Here are our two chains, the target first, a DUF2199 domain-containing protein from Flavobacteriales: MSSENKCGICGEIHHTYPALTFAYPNSYYWLSEEQKNTYNIYIDADFCTIEYPDRADRFIRVVLKQKIMKSSRYLEYGLWVYLNEEDFEDYKANFNNENHETVYFGWLSNALPDYQFEKSIAMDVKSKPGNERPEVYPQLDFSHPFVVDFYHGITREEAEKRIHNMPTTISQ
And here is the binder we start from, a 68-residue minibinder: MSEEARQRKLNRLASYVISQVVKATGEASDEAVRKKAAEYIKKKGLDFTADEVVEAWRRLRTEGADWL

Computed backbone of the complex, before any changes:
């Protein structure tokens, strides 16, 4: 009888929210096919490095859990963040370390389609024991709707709209 | 080196310095950032000033960075 669990768009009961996942950091998407074939690029499910002629950028796969008001559930995003070389190597060396818990400083490297981003937002990147993907938290100094929504929560209706308006994953 | 390339290197330096300060103290005050920047710049012989790093962090913290 309760319609609280029914999706307002499709009418079905969603037992889990699918993850909204980006396969690559935006820096990879911006490369031409020639550049992708020329630069020394490594990418897998958790790590990405792009070696330009004069520099290298390093990214890790993370999870952002968007709070939904009046719900114990989250809308989960699979995202990428930039890390400096020292932190990237530390994370990689400790990828399977059950005793490694730390907080890195990184930069959001995907533009969520629900918002307009001019620039990357700074993120606290909290590693988790074992090989669970780190969880990210945007820094509060940014006056941006994304940050407000992250800490305040979005409505269930908004979460359902995002799920239905966006491919849930492109990952293989 | 172009001004754009120099600015990108400065932003990366600032990001690194911030990461180190946050690890050590949990908060990136201008004073802590300046001190760490000066130490690192001297150690690595970088062609930047600690003041430039502090100003870059102030700008990055409010405007964001170029990783989108």
């Amino acid at each position: 009888m309760s319609s609280e669990n029914k999706c307002g768009i499709c009418g079905e009961i969603h037992h889990t929210y699918p993850a909204l996942t980006f396969a690559y950091p935006n820096s990879y998407y911006w490369l031409s096919e020639e550049q992708k074939n020329t630069y020394n690029i490594y990418i897998d499910a958790d790590f990405c490095t792009i070696e330009y002629p004069d520099r290298a950028d390093r990214f890790i796969r993370v999870v952002l859990k968007q709070k939904i008001m009046k719900s114990s559930r989250y809308l989960e995003y699979g995202l990428w963040v930039y890390l400096n070389e020292e932190d990237f190597e530390d994370y990689k060396a400790n990828f399977n370390n059950e005793n490694h818990e730390t907080v890195y400083f990184g930069w959001l490297s995907n533009a969520l389609p629900d918002y307009q981003f001019e620039k990357s937002i700074a993120m606290d990147v909290k590693s988790k024991p074992g090989n669970e993907r780190p969880e990210v938290y945007p820094q509060l100094d940014f006056s941006h709707p994304f940050v407000v929504d992250f800490y305040h929560g979005i409505t269930r209706e908004e979460a359902e709209k995002r799920i239905h308006n966006m491919p849930t994953t492109i990952s293989q | 080196m172009s001004e754009e390339a120099r600015q990108r290197k400065l932003n990366r330096l600032a990001s690194y310095v911030i990461s180190q300060v946050v690890k050590a103290t949990g908060e990136a005050s201008d004073e802590a950032v300046r001190k760490k920047a000066a130490e690192y710049i001297k150690k690595k012989g970088l062609d930047f000033t600690a003041d430039e790093v502090v100003e870059a962090w102030r700008r990055l913290r409010t405007e964001g960075a170029d990783w989108l």

Let's look at the site. On the target, strands supply a greasy, largely aromatic patch: Phe59, Tyr82, Phe105, Trp107 and Leu108. Charge surrounds it, with acidic Asp54, Asp57, Glu86, Asp87 and Asp141, and basic Arg55 and Lys119. Loop residues 109 to 120 add a further surface.

The binder meets this with helix 1, helix 3 and its C-terminal loop. In helix 1, Arg12 pairs with the target's Asp57, and Lys23 with its Asp87. From helix 3, Trp57 and Leu60 reach the target's Trp107. In the loop, Trp67 and Leu68 cover more of the greasy surface.

One caution: the structures are modelled, and each change in binding is only a structure prediction model's score for that variant's interface, not a measurement. Every variant is compared with the incumbent, the best design so far. Once you hear an edit, try a guess before going on.

## Variant 1: W67F

The edit is W67F, in the binder's C-terminal loop, and the predicted effect is positive. Trp67 rests against the target's Phe59, Tyr82 and Trp107, and Phe67 touches the same three. The binder's Ser19 also gains a hydrogen bond to the target's Asp87. Perhaps a smaller aromatic ring simply suits this spot better, though the contacts don't settle it. W67F becomes part of the incumbent.

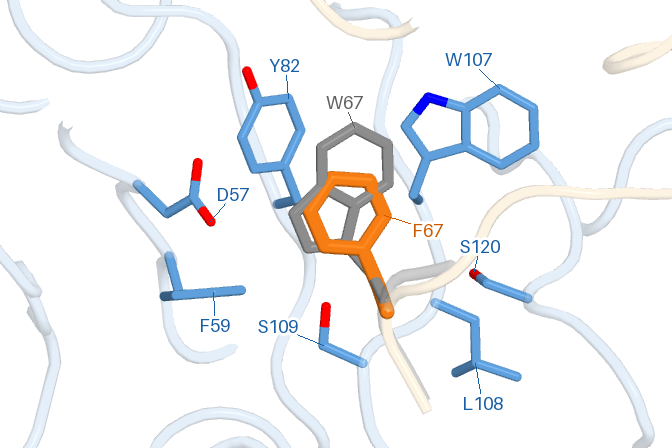
Close-up of W67F, old side chain gray and new one orange, with target residues including Phe59, Tyr82 and Trp107 in blue. These views use one predicted model apiece and draw its polar contacts as dashes; the text follows the consensus of the predictions, so the two can differ.

## Variant 2: Q7R

Now Q7R, near the start of helix 1. It ranks about level with the incumbent, which stays as it is. Neither Gln7 nor Arg7 holds a steady contact with the target. The binder's neighboring Arg8 does settle against the target's Arg55, but two positive charges offer little to each other, which may be why nothing much changes.

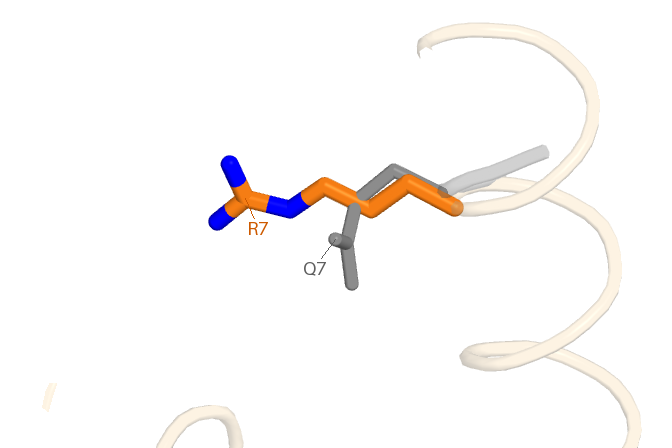
Close-up of Q7R, with no target residue near enough to be drawn.

## Variant 3: F67Y and L68V

Two neighboring loop edits come together, F67Y and L68V, and this variant ranks far worse. In the incumbent, Phe67 covers the target's Phe59, Tyr82 and Trp107, while Leu68 touches a long run from Leu108 to Ser120. The model gives the variant no pose we can trust, so its new contacts can't be read. Tyrosine adds a polar hydroxyl and valine is smaller than leucine; either could hurt, and the pair doesn't say which. The incumbent stands.

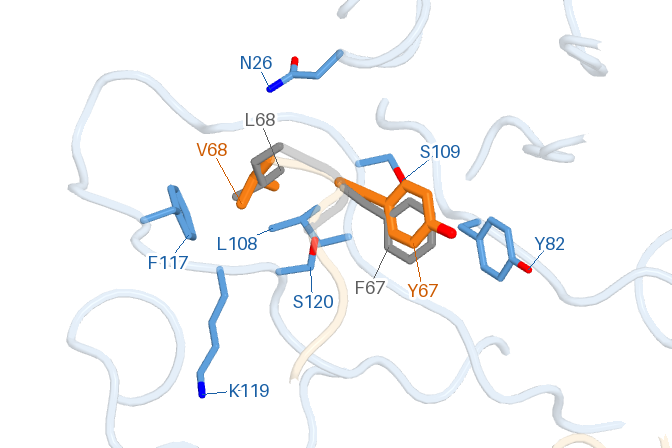
Close-up of F67Y and L68V, with target residues including Tyr82, Leu108, Phe117 and Lys119.

## Variant 4: E63D

E63D, in helix 3, ranks worse. Glu63 only grazes the target's Lys119, and Asp63, a shorter side chain with the same charge, does likewise. Elsewhere the binder even picks up contacts: Arg8 with the target's Arg55, Lys9 with its Asp54, and Phe67 with its Ser109. So the contacts don't explain this loss, and we keep the incumbent.

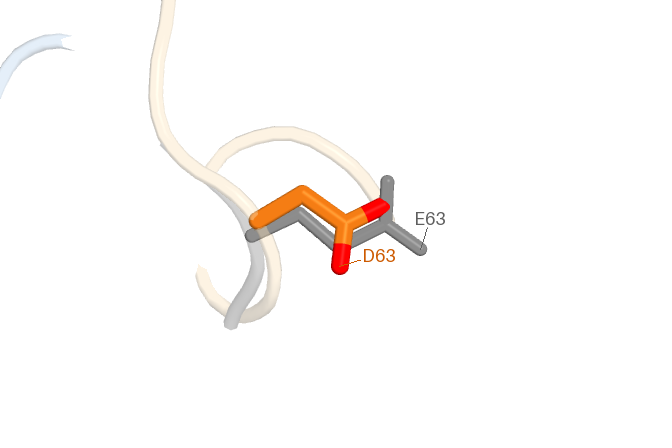
Close-up of E63D, with no target residue near enough to be drawn.

## Variant 5: E27R

E27R sits in the loop that follows helix 1. No clear change is predicted, even though the edit reverses a charge. Neither Glu27 nor Arg27 steadily touches the target, so the side chain probably has little to act on there. The incumbent carries on unchanged.

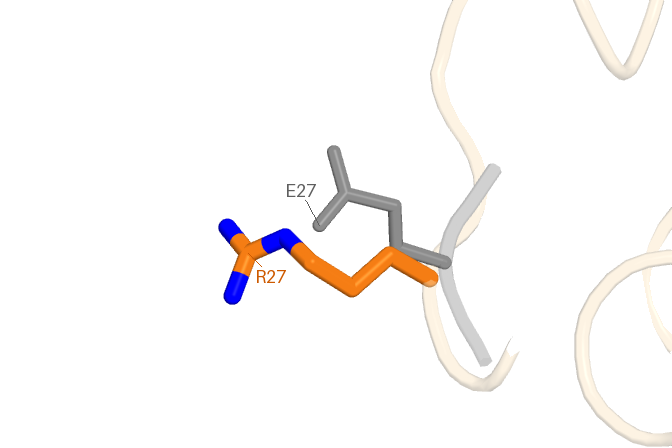
Close-up of E27R, with no target residue near enough to be drawn.

## Variant 6: S15L and L60I

Here S15L in helix 1 joins L60I in helix 3, and together they bring a large predicted loss. Ser15 makes a hydrogen bond to the target's Trp107, and Leu60 rests against that same tryptophan. The variant's pose is too uncertain to read. Leucine can't replace serine's hydrogen bond, which may be part of the trouble, but L60I could matter as well. Neither edit is kept.

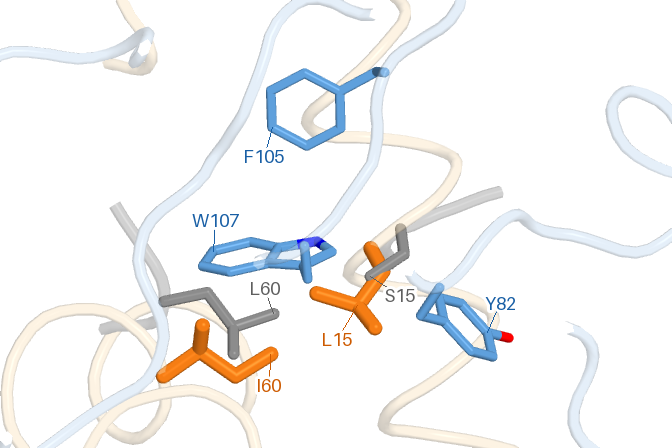
Close-up of S15L and L60I, with target residues Tyr82, Phe105 and Trp107.

## Variant 7: K23L and W57Y

With K23L in helix 1 and W57Y in helix 3, the variant ranks far below the incumbent. Lys23 forms a salt bridge with the target's Asp87; Trp57 covers its Phe105 and Trp107. Leucine has no charge to offer the aspartate, and tyrosine is a smaller ring than tryptophan. Either change might cost binding, but without a reliable pose we can't divide the blame. The incumbent remains.

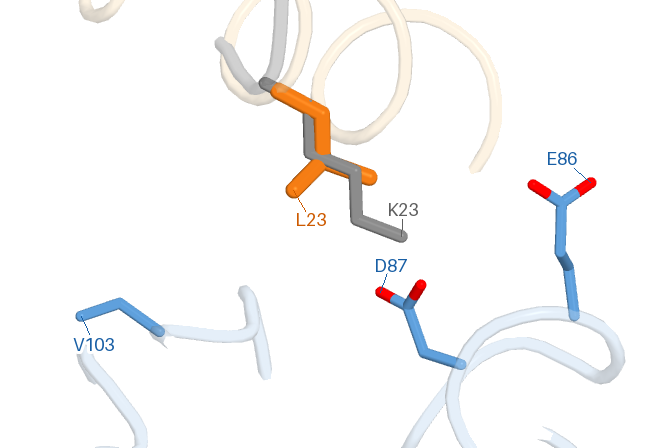
Close-up of K23L, the variant laid onto the earlier design's pose, with target residues Glu86, Asp87 and Val103.

## Variant 8: R12I and R61L

R12I, in helix 1, is paired with R61L, in helix 3, and the pair is expected to hurt badly. Arg12 has a salt bridge with the target's Asp57 and also lies against its Arg55, while Arg61 touches its Asp141. Both edits put a greasy side chain where a positive one faced acid, a plausible reason for the drop. Again the model isn't sure of the pose, and the incumbent holds.

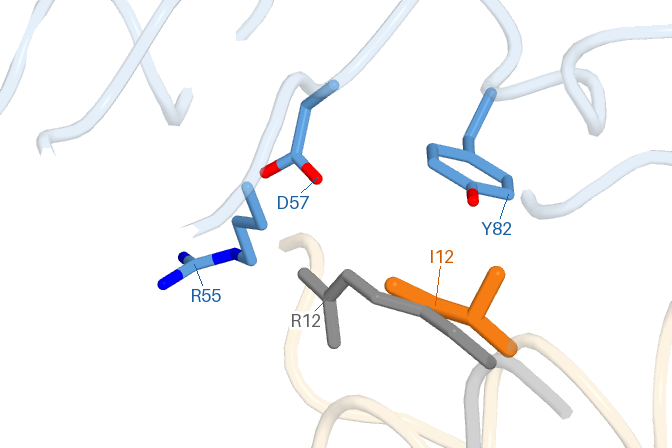
Close-up of R12I, with target residues Arg55, Asp57 and Tyr82.

## Variant 9: V22I and E27R

V22I, late in helix 1, comes with E27R, which we have already met. The pair ranks better and becomes the new incumbent. Val22 has no steady contact, whereas Ile22 reaches the target's Phe105; position 27 still touches nothing steadily. Since E27R alone made no clear difference, the gain probably belongs to V22I, whose larger greasy side chain suits a greasy partner.

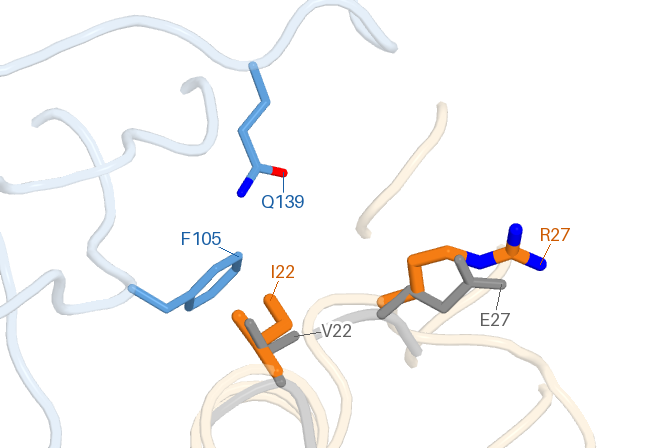
Close-up of V22I and E27R, with target residues Phe105 and Gln139.

## Variant 10: R61M and L68S

Next, R61M in helix 3 and L68S in the loop. The predicted effect is strongly negative. Met61 gains contacts with the target's Phe105, Ala122 and Gln139, where Arg61 only brushed Asp141 and Phe142. Leu68, though, gives up its whole run from Leu108 to Ser120, and Ser68 has just a slight touch on Arg55. The binder's Trp57 also loses the target's Phe105. A small polar serine probably can't fill leucine's role, though the edits aren't separated. The incumbent stays.

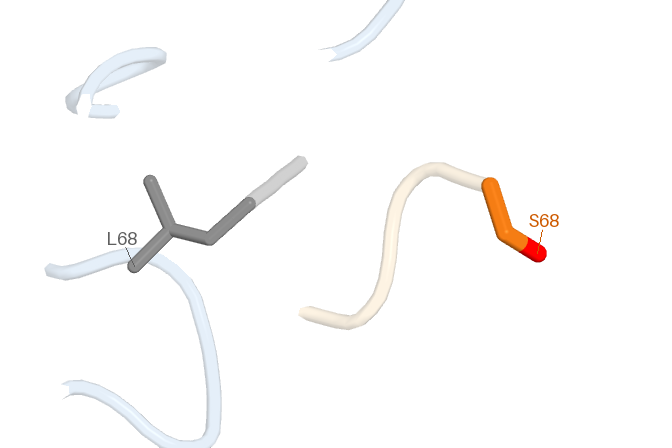
Close-up of L68S, the old binder laid onto the new pose, with no target residue near enough to be drawn.

## Variant 11: S15L and F67Y

Two edits return in a new pairing, S15L in helix 1 and F67Y in the loop, and the variant ranks far worse. At stake are Ser15's hydrogen bond to the target's Trp107 and Phe67's contacts with Phe59, Tyr82 and Trp107. No dependable pose comes back. Each edit has now done badly in two different pairs, which raises suspicion about both but isolates neither. We don't carry them forward.

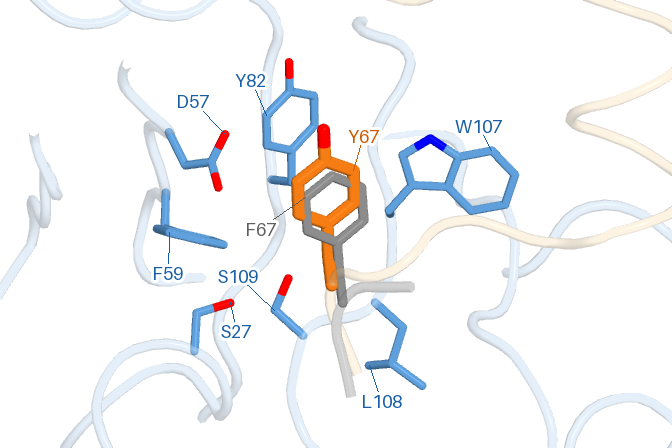
Close-up of F67Y, with target residues including Phe59, Tyr82 and Trp107.

## Variant 12: Q7R and E63D

Q7R in helix 1 and E63D in helix 3 leave the predicted ranking about where it was. Position 7 still lacks a steady contact, and position 63 still only grazes the target's Lys119. E63D ranked worse on an earlier incumbent, so its cost, if real, may depend on the rest of the design. The incumbent is unchanged.

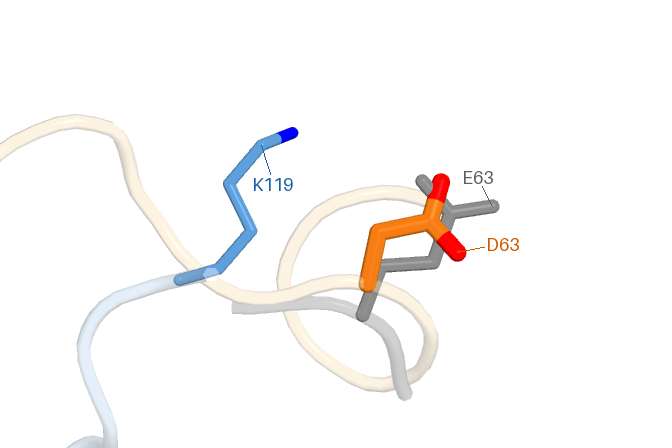
Close-up of E63D, with the target's Lys119.

## Variant 13: Q7R and Q20R

Both edits are in helix 1, Q7R near its start and Q20R further along, and together they give a predicted gain. Gln20 has a hydrogen bond to the target's Glu86; Arg20 lies against that residue and forms salt bridges with both Glu86 and Asp87. In exchange, the binder's Ser19 and Lys23 let go of Asp87. Q7R did little alone, so Q20R is the likelier source, putting positive charge beside two acids. This is the new incumbent.

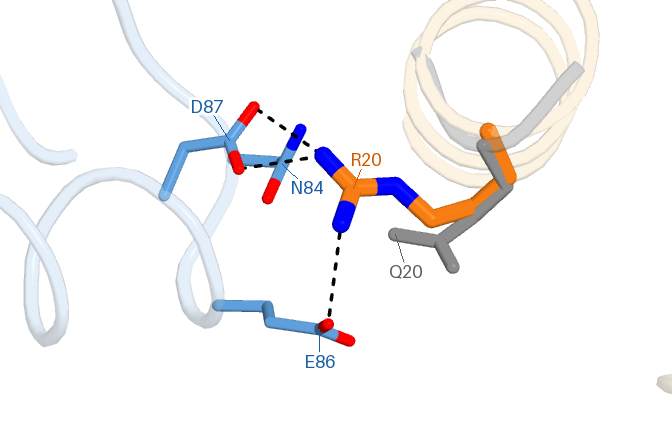
Close-up of Q20R, with target residues Asn84, Glu86 and Asp87.

## Variant 14: R12E and Y16N

R12E and Y16N, both in helix 1, make a variant that ranks far worse. Arg12's salt bridge with the target's Asp57 is gone, and Glu12 sits near Glu85, acid facing acid. Asn16 still touches the target's Asn84 and Glu86, but Tyr16's hydrogen bond to Glu86 disappears, as does Ser15's to Trp107. The reversed charge is a reasonable suspect, yet Y16N may share the blame. We stay with the incumbent.

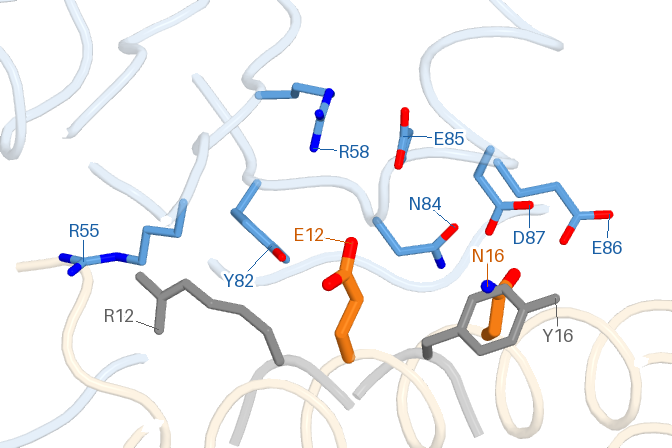
Close-up of R12E and Y16N, with target residues including Arg55, Asn84, Glu85 and Glu86.

## Variant 15: R8K and K23V

R8K and K23V, at opposite ends of helix 1, are expected to hurt. Lys23 now has hydrogen bonds to the target's Thr102 and to the backbone of Val103; Val23 merely skims Val103. Arg8 sits close to the target's Arg55, like charge near like, and Lys8 has no steady contact. Valine can't make the lysine side chain's hydrogen bonds, which may explain the loss, though R8K isn't ruled out. The incumbent is kept.

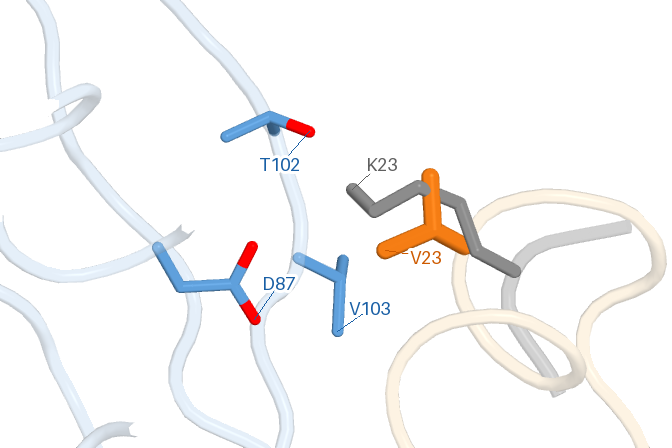
Close-up of K23V, with target residues Asp87, Thr102 and Val103.

## Variant 16: L68E

L68E is a single edit in the C-terminal loop, and it carries a large predicted loss. Leu68 touches the target's Leu108, Ala111, Phe117 and neighbors, and its backbone has a hydrogen bond to Trp30. Glu68 loses all of that for faint contact with Tyr52, Arg55 and Asp57. New salt bridges from the binder's Lys23 and Glu63 don't make up for it. A charged side chain is likely a poor match for such a greasy surface. The incumbent stands.

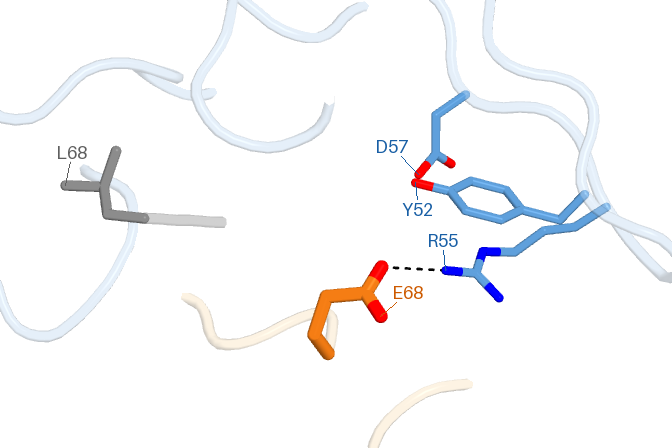
Close-up of L68E, the old binder laid onto the new pose, with target residues Tyr52, Arg55 and Asp57.

## Variant 17: R20H and F67Q

R20H in helix 1 meets F67Q in the loop, and the variant ranks far worse. Arg20 holds salt bridges with the target's Glu86 and Asp87, and Phe67 covers Phe59, Tyr82 and Trp107. The new pose isn't reliable enough to show what replaces them. Glutamine is polar and not aromatic, a doubtful partner for those rings, but R20H might contribute too. Neither edit goes forward.

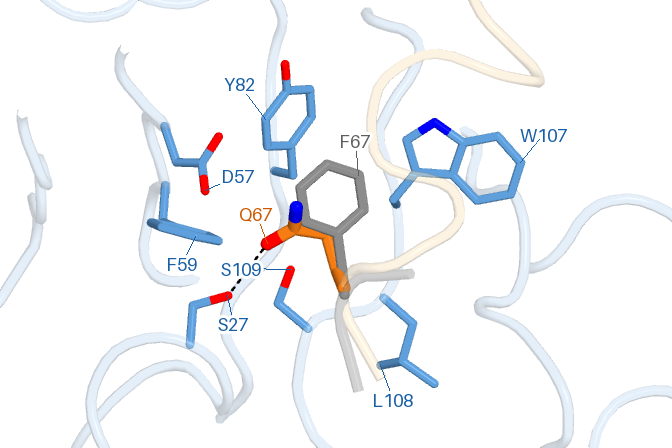
Close-up of F67Q, with target residues including Phe59, Tyr82 and Trp107.

## Variant 18: F67M

F67M, alone in the loop, ranks worse. Met67 keeps the target's Tyr82 and Trp107 and adds Ser120, but loses Phe59. Nearby, the binder's Arg12 gives up its contact with Arg55, and Leu68 its contact with Leu108. Methionine is greasy but not aromatic, so the missing ring may be what counts. The incumbent is not replaced.

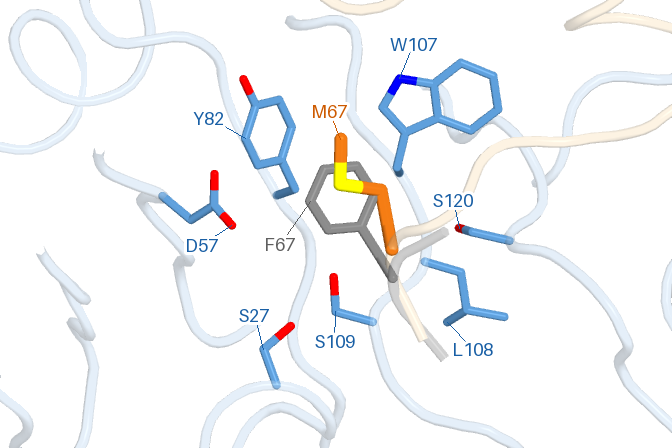
Close-up of F67M, with target residues including Tyr82, Trp107, Leu108 and Ser120.

## The design we end with

The best design overall is the incumbent from variant 13, carrying W67F, V22I, E27R, Q7R and Q20R: MSEEARRRKLNRLASYVISRVIKATGRASDEAVRKKAAEYIKKKGLDFTADEVVEAWRRLRTEGADFL

It ranks far better than the starting design, and the model is confident in its predicted interface.

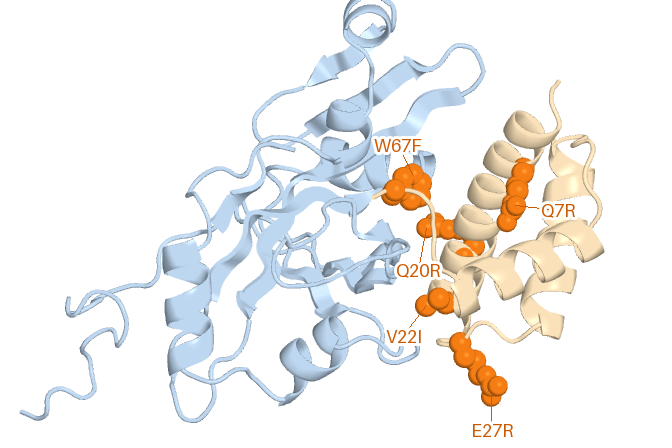
The whole final complex, target pale blue and binder pale orange, with the side chains that differ from the start as orange spheres.

## What this target wants

The predictions favor a greasy C-terminal loop. Position 68 wants leucine: glutamate alone ranks far worse, and valine and serine do so in pairs. Position 67 wants an aromatic ring, with phenylalanine ahead of tryptophan and of methionine; tyrosine and glutamine fail only in company, so their verdict is less certain.

Along helix 1, favor isoleucine at 22 to meet the target's Phe105, and arginine at 20 to face Glu86 and Asp87. Keep arginine at 12 for Asp57, lysine at 23 for its polar contacts, and serine at 15 and tyrosine at 16 for their hydrogen bonds. Changes at these last four were tried only in pairs, so that advice is tentative. So is keeping tryptophan at 57 and leucine at 60 in helix 3.

Avoid placing acid near the target's acidic residues, or polar and charged side chains on its greasy patch. Positions 7 and 27, which have no steady contact, look tolerant; 63 remains unclear.